Side-chain edits in a minibinder against ribosomal protein L31

The target was the eukaryotic 60S ribosomal protein L31: MPLRCQREQIKMVKPTGKRSTTEDIVTREYTIHLHRMVHGTSFKKRAPKAIKAIREFAAKAMGTKDVRLAPELNVAVWNKGVKTVPHRIRVRISRKRNDAEDAKEKLYALVSHVPVESFKGLNTVAVEETA

The starting design was a minibinder of 92 residues: SDYGNPKEVVIDDKMMDLINQMFDDLNDVLDKFENLEISEKEALAEFEKIRDKFIKKYIKERGMSKAQAKRQANIEVRAIKKDLKAAKKRMQ

This is the structural model for those sequences.
Amino acid sequence: MPLRCQREQIKMVKPTGKRSTTEDIVTREYTIHLHRMVHGTSFKKRAPKAIKAIREFAAKAMGTKDVRLAPELNVAVWNKGVKTVPHRIRVRISRKRNDAEDAKEKLYALVSHVPVESFKGLNTVAVEETA
Amino acid sequence: SDYGNPKEVVIDDKMMDLINQMFDDLNDVLDKFENLEISEKEALAEFEKIRDKFIKKYIKERGMSKAQAKRQANIEVRAIKKDLKAAKKRMQ
Repeated sequence: MPLRCQREQIKMVKPTGKRSTTEDIVTREYTIHLHRMVHGTSFKKRAPKAIKAIREFAAKAMGTKDVRLAPELNVAVWNKGVKTVPHRIRVRISRKRNDAEDAKEKLYALVSHVPVESFKGLNTVAVEETA
Repeated sequence: SDYGNPKEVVIDDKMMDLINQMFDDLNDVLDKFENLEISEKEALAEFEKIRDKFIKKYIKERGMSKAQAKRQANIEVRAIKKDLKAAKKRMQ
């Protein structure tokens, strides 16, 4: 039995895709556990490191190197100063087509903040695009 | 619209590099305050100089509007001011 088949998904059935306009356009919400990602970092660098970790998380989740953050996300991460980050943050990550004619990446990921009062019961969910 | 000038600024890798440079400058000032090399008044003045410096860099290097650049720089300065306040309380 080959133990090297770990990340390859053989086939994904799209649960929402009756008339999906494109497979490239995806929106999901995640809870990111920031405290693990900044572990061992000096306190003065925790907030910038947390932002870098969020960017890397989004790049991995959406399969693009072009990750863009809404400024409100930075406000949420730095709300208590540069040394103190929230333990968790709820984000919405949308993968969109890059409309620039000379763009090297055809897709980009936009990360925005989802304000929540409690993280109880929040899991990763796909967010349907609604008009 | 997608073919017009977008009004909302998003933060990409290059923008994040500028933000980190700003925090390096801000933390250097905070360190001087914590080492008693400058007063609180002097530290706040230096934060304002750094804010103005990076507003110009955001406009010039990222094409941000003046309003967008001020909004972004204020986020960073507000964050470091919270650390200054905490340091001041520890030092009495």

The site on L31 centered on a hydrophobic patch formed by Ile51, Val75 and Trp78 from its helices and Val82 from a loop. A strand carrying Arg68 and Leu69 ran alongside, and Lys44, Arg55 and Lys83 added positive charge. The binder met this surface with its N-terminal loop and helices 1 and 3. All structures and outcomes here are predictions, with no experimental affinity data behind them.

The starting design served as the current lead when N27S, in helix 1, was tried and predicted to destabilize the complex. The binder's Asn27 had rested against the target's Lys44. Serine may have been too short to keep that contact, but the variant could not be placed reliably on the target.

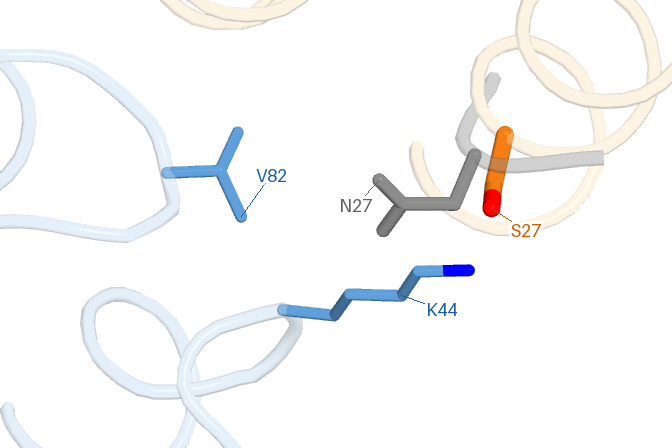
N27S near the target's Lys44 and Val82, with the old side chain in gray, the new one in orange and target residues in blue. These views use one predicted model apiece and draw its polar contacts as dashes; the text follows the consensus of the predictions, so the two can differ.

E8D, in the binder's N-terminal loop, was computed to be strongly unfavorable. The edit kept the negative charge and removed one methylene group. Glu8 had made no consistent contact with L31, and the variant's binding mode was uncertain, so the contacts offered no explanation.

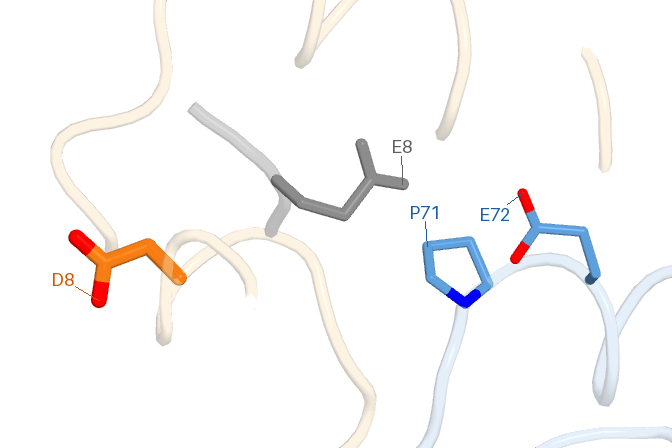
E8D, with the variant overlaid on the earlier pose, near the target's Pro71 and Glu72.

One position along, V9W was predicted to destabilize the complex. The binder's Val9 had only grazed the target's Leu69 and Pro71. A bulky indole may have been hard to fit so near the target's strand, though there was no dependable structure to check.

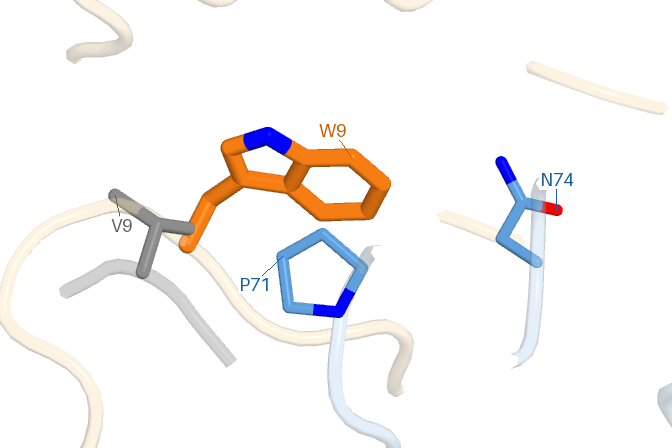
V9W beside the target's Pro71 and Asn74.

K7L and V10K, made together in the same loop, were predicted to stabilize the complex greatly. The binder's Lys7 had lacked a steady partner, whereas Leu7 brushed the target's Leu69 and Pro71. Its Val10 had lain against the target's Arg68, and the longer Lys10 kept that contact while also reaching Asp66. Elsewhere, the binder's Ala79 lost touch with the target's Gly81. A leucine near nonpolar residues and a lysine near a carboxylate both made chemical sense, but neither edit was tested alone. This variant became the current lead, and both edits were carried forward.

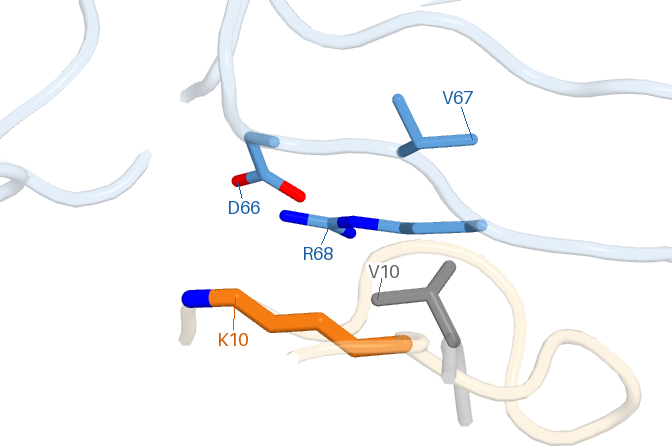
V10K, with the old binder overlaid on the new pose, beside the target's Asp66, Val67 and Arg68.

I11L, further along the loop, was computed to be highly unfavorable. The binder's Ile11 had leaned on the target's Arg55 and Leu69, with its backbone hydrogen bonded to Arg55 and to the backbone of Val67. Leucine kept all of this and added the target's Ile51, while the binder's Met16 lost contact with the target's Pro48. Those shifts hardly explained so large a penalty, although the branching of isoleucine may have suited the loop's shape.

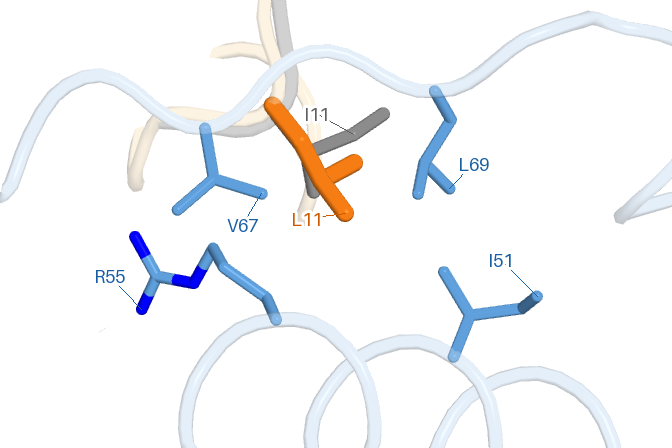
I11L among the target's Ile51, Arg55, Val67 and Leu69.

In helix 3, K82N was predicted to destabilize the complex. The binder's Lys82 had stretched along the target's Asn79 and hydrogen bonded to both its backbone and its side chain. Asparagine retained only the backbone bond, which suggested that the reach of lysine mattered. A contact gained between the binder's Ile19 and the target's Pro48 evidently did not compensate.

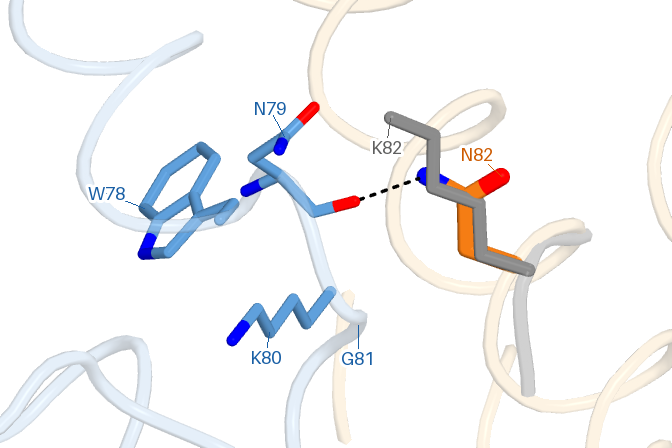
K82N with the target's Trp78, Asn79, Lys80 and Gly81.

The pairing of K10Y in the loop and F23Y in helix 1 was computed to be very unfavorable. In the current lead, Lys10 met the target's Asp66 and Arg68, and Phe23 sat against the target's Pro48, Trp78 and Val82. One edit removed a positive charge near an acid, and the other brought a hydroxyl to a hydrophobic patch. Either could have hurt, and no trustworthy structure emerged.

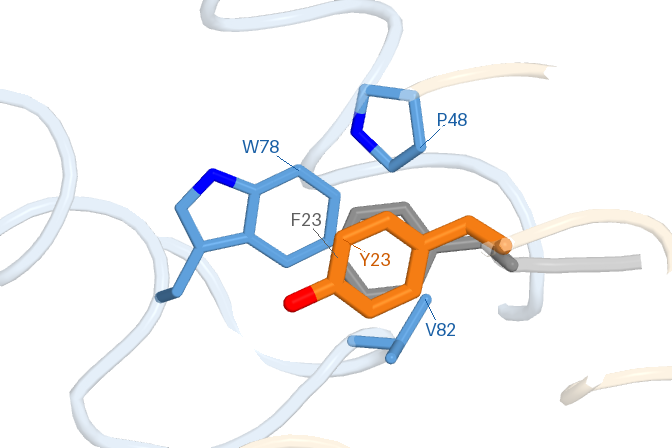
F23Y, one of the paired edits, near the target's Pro48, Trp78 and Val82.

S1Y, at the binder's N terminus, was predicted to destabilize the complex. Neither serine nor tyrosine held a lasting contact with L31, leaving the result unexplained.

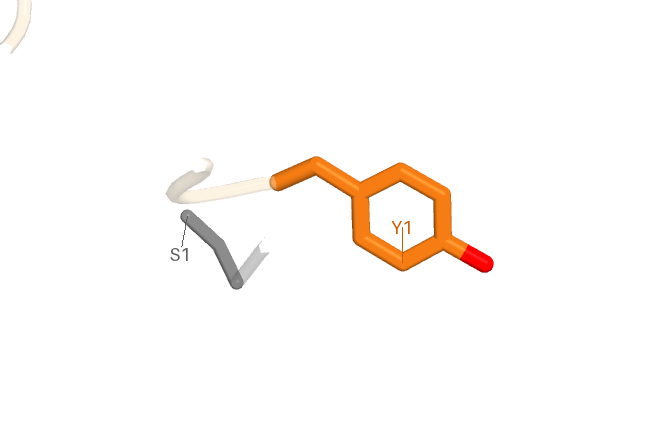
S1Y, with the old binder overlaid on the new pose and no target residue close enough to draw.

With A79I in helix 3, the prediction was a large destabilization. The binder's Ala79 had set its methyl group directly against the target's Trp78. The variant had no well-defined binding mode, but a plausible reading was that the helix approached too closely there to admit a branched side chain.

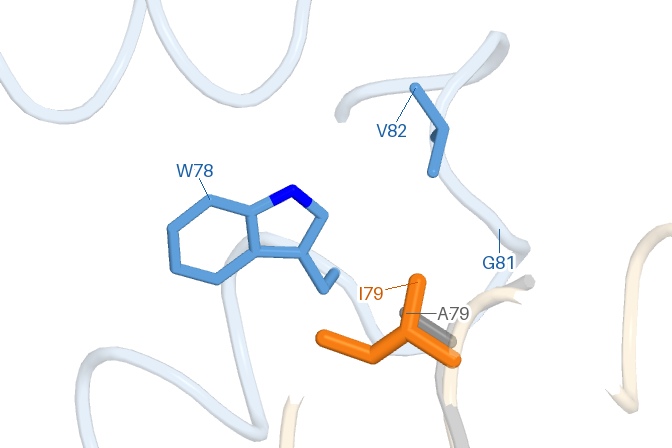
A79I next to the target's Trp78, Gly81 and Val82.

Two loop edits, L7F and I11T, were together computed to be strongly unfavorable. Phenylalanine added bulk where the binder's Leu7 had lightly touched the target's Leu69 and Pro71. Threonine kept the branching of Ile11 but offered less nonpolar surface to the target's Arg55 and Leu69. The variant's placement was unreliable, and the two effects could not be separated.

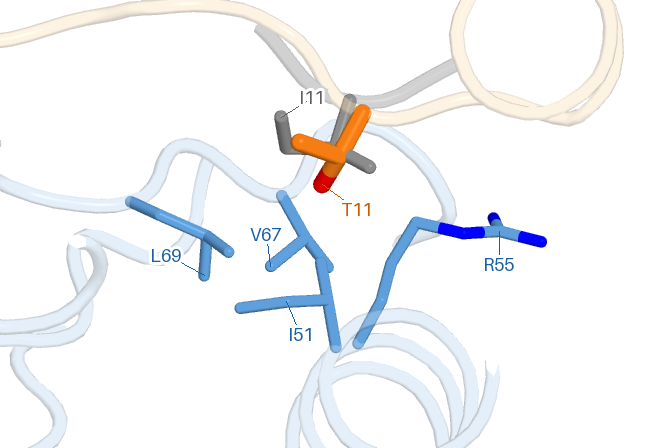
I11T among the target's Ile51, Arg55, Val67 and Leu69.

S1G combined with I19M was predicted to destabilize the complex severely. The binder's first residue again had no regular partner. In helix 1, Ile19 had skimmed the target's Pro48 and Trp78, whereas methionine settled against Ile51. The binder's Ala79 regained the target's Gly81, but its Asp83 stopped pressing on the target's Val82. Position 19 seemed the likelier cause because it lay in the interface, though no variant isolated it.

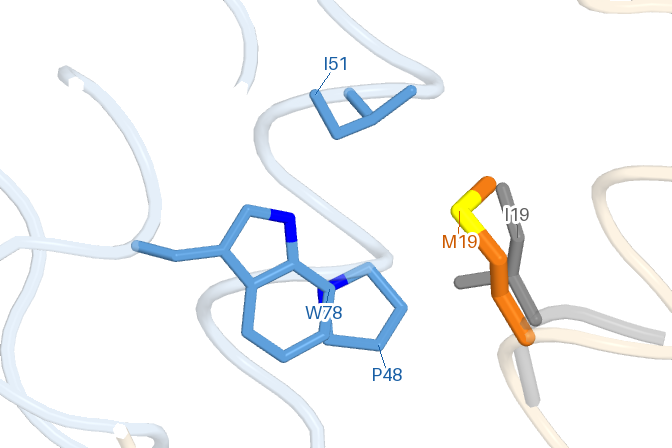
I19M with the target's Pro48, Ile51 and Trp78.

F23Y was then tried alone and computed to be highly unfavorable. Like the binder's Phe23, tyrosine contacted the target's Pro48, Trp78 and Val82, and it also reached Ala47. The binder's Ala79 picked up the target's Gly81 as well. The added contacts brought no net benefit, perhaps because the hydroxyl crowded the patch or was shielded from water without a hydrogen bond in return.

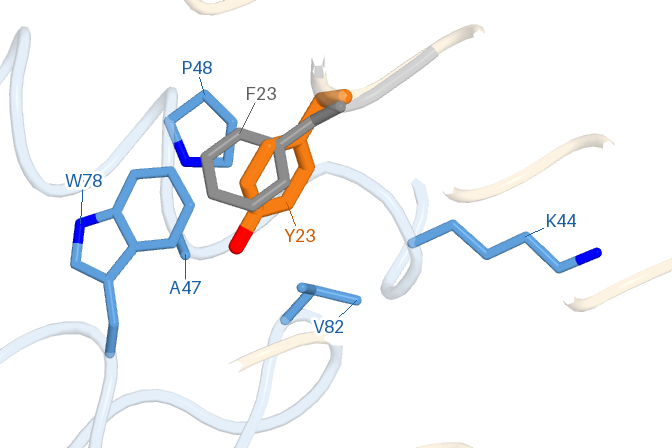
F23Y alone, near the target's Lys44, Ala47, Pro48, Trp78 and Val82.

A79L was predicted to destabilize the complex sharply, and its bound structure could not be modelled with confidence. Leucine and isoleucine branch at different carbons, yet both fared poorly in place of the binder's Ala79. That pointed to size as the difficulty opposite the target's Trp78.

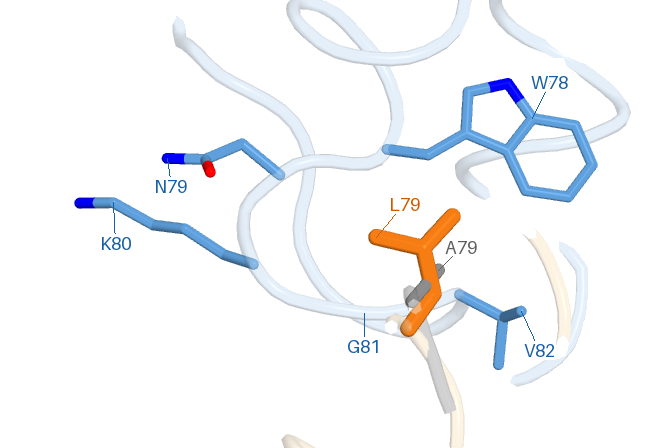
A79L beside the target's segment from Trp78 to Val82.

One helical turn earlier, I75S was computed to be very unfavorable. The binder's Ile75 had covered the target's Pro71, Asn74, Val75 and Trp78, and serine replaced that packing with a hydrogen bond to Trp78. The binder's Ile80 also lost the target's Val82. There were gains elsewhere, as the binder's Glu8 reached the target's Arg68 and Tyr108 and its Met16 met the target's Ile51, but the lost hydrophobic cover probably outweighed them.

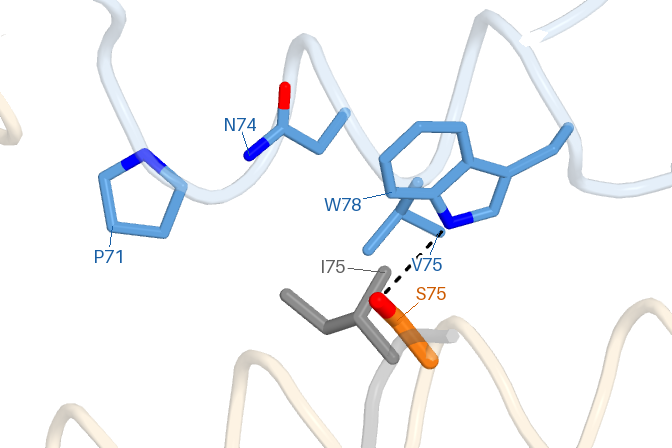
I75S facing the target's Pro71, Asn74, Val75 and Trp78.

E8D was tried again, now alongside Leu7 and Lys10, and was predicted to stabilize the complex. In this background the binder's Glu8 lay against the target's Leu110, and aspartate did the same. The differences appeared elsewhere: the binder's Lys10 formed a salt bridge with the target's Asp66, and its Ile19 closed onto the target's Pro48. The shorter acid may have helped position Lys10, a benefit unavailable when E8D was computed to be strongly unfavorable alongside Val10. The variant became the current lead, carrying K7L, E8D and V10K.

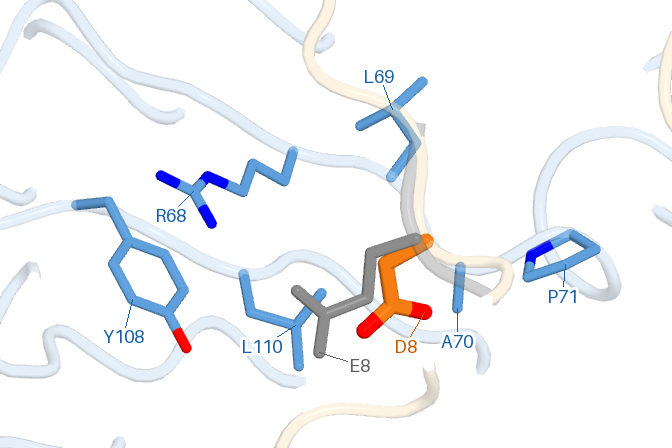
E8D near the target's Arg68, Leu69, Ala70, Pro71, Tyr108 and Leu110.

For D83Q, in helix 3, the computed effect was strongly unfavorable. The binder's Asp83 had nestled against the target's Gly81 and Val82 and hydrogen bonded to the backbone of Val82. A short carboxylate is well suited to accepting a bond from a loop backbone, and the longer, neutral glutamine may have fitted less well. Its own contacts remained uncertain.

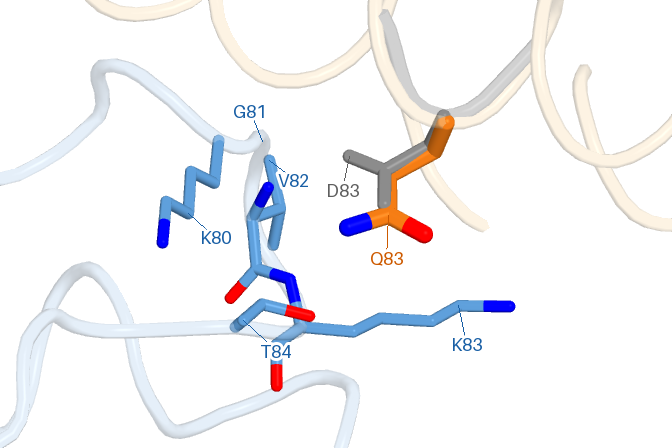
D83Q, with the variant overlaid on the earlier pose, beside the target's segment from Lys80 to Thr84.

F23V, in helix 1, was computed to be favorable. Valine kept the phenylalanine's contacts with the target's Pro48 and Trp78 but gave up Val82. The binder's Ile11, Ala79 and Asp83 gained contacts with the target's Ile51, Gly81 and Lys83, respectively, while its Met16 and Ile75 lost the target's Pro48 and Pro71. A smaller nonpolar residue may have let the binder settle more comfortably, which would also fit the penalty for tyrosine. The edit was kept.

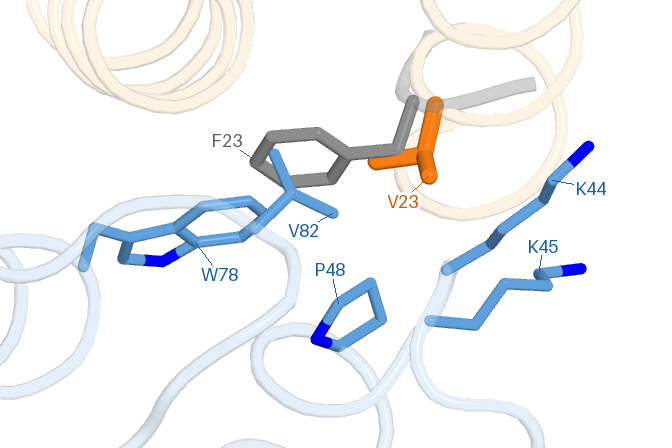
F23V with the target's Lys44, Lys45, Pro48, Trp78 and Val82.

The best design overall combined K7L, E8D, V10K and F23V, and was predicted to form a far more stable complex than the starting design: SDYGNPLDVKIDDKMMDLINQMVDDLNDVLDKFENLEISEKEALAEFEKIRDKFIKKYIKERGMSKAQAKRQANIEVRAIKKDLKAAKKRMQ

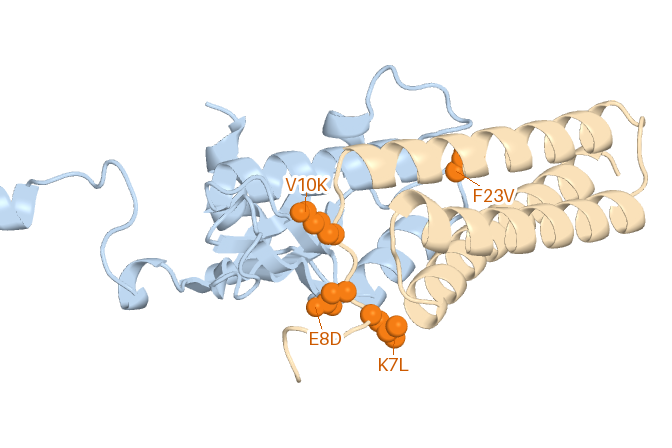
The whole final complex, with the target in pale blue, the binder in pale orange and side chains that differ from the start as orange spheres.

The predictions favored a binder whose loop paired with the target's strand, with Val9 and Ile11 making backbone hydrogen bonds to the target's Leu69 and Val67. The preferred loop had isoleucine at position 11 and a lysine at 10 facing the target's Asp66, accompanied by leucine at 7. Aspartate at 8 helped only once Leu7 and Lys10 were present.

Around the target's Trp78, they favored nonpolar binder residues of closely matched size: valine at 23, isoleucine at 75 and alanine at 79. At the rim, the binder's long Lys82 bonded to the target's Asn79, while its Asn27 and Asp83 bonded to target loop backbones. The binder's acidic Asp13, Asp24, Asp31 and Glu34 paired with the target's Arg55, Lys45, Lys44 and Lys83, though no edit tested those salt bridges. The predictions argued against extra bulk at binder positions 9 and 79, hydroxyl-bearing replacements at 23 and 75, shorter side chains at 27 and 82, glutamine at 83, and even a swap as mild as leucine at 11.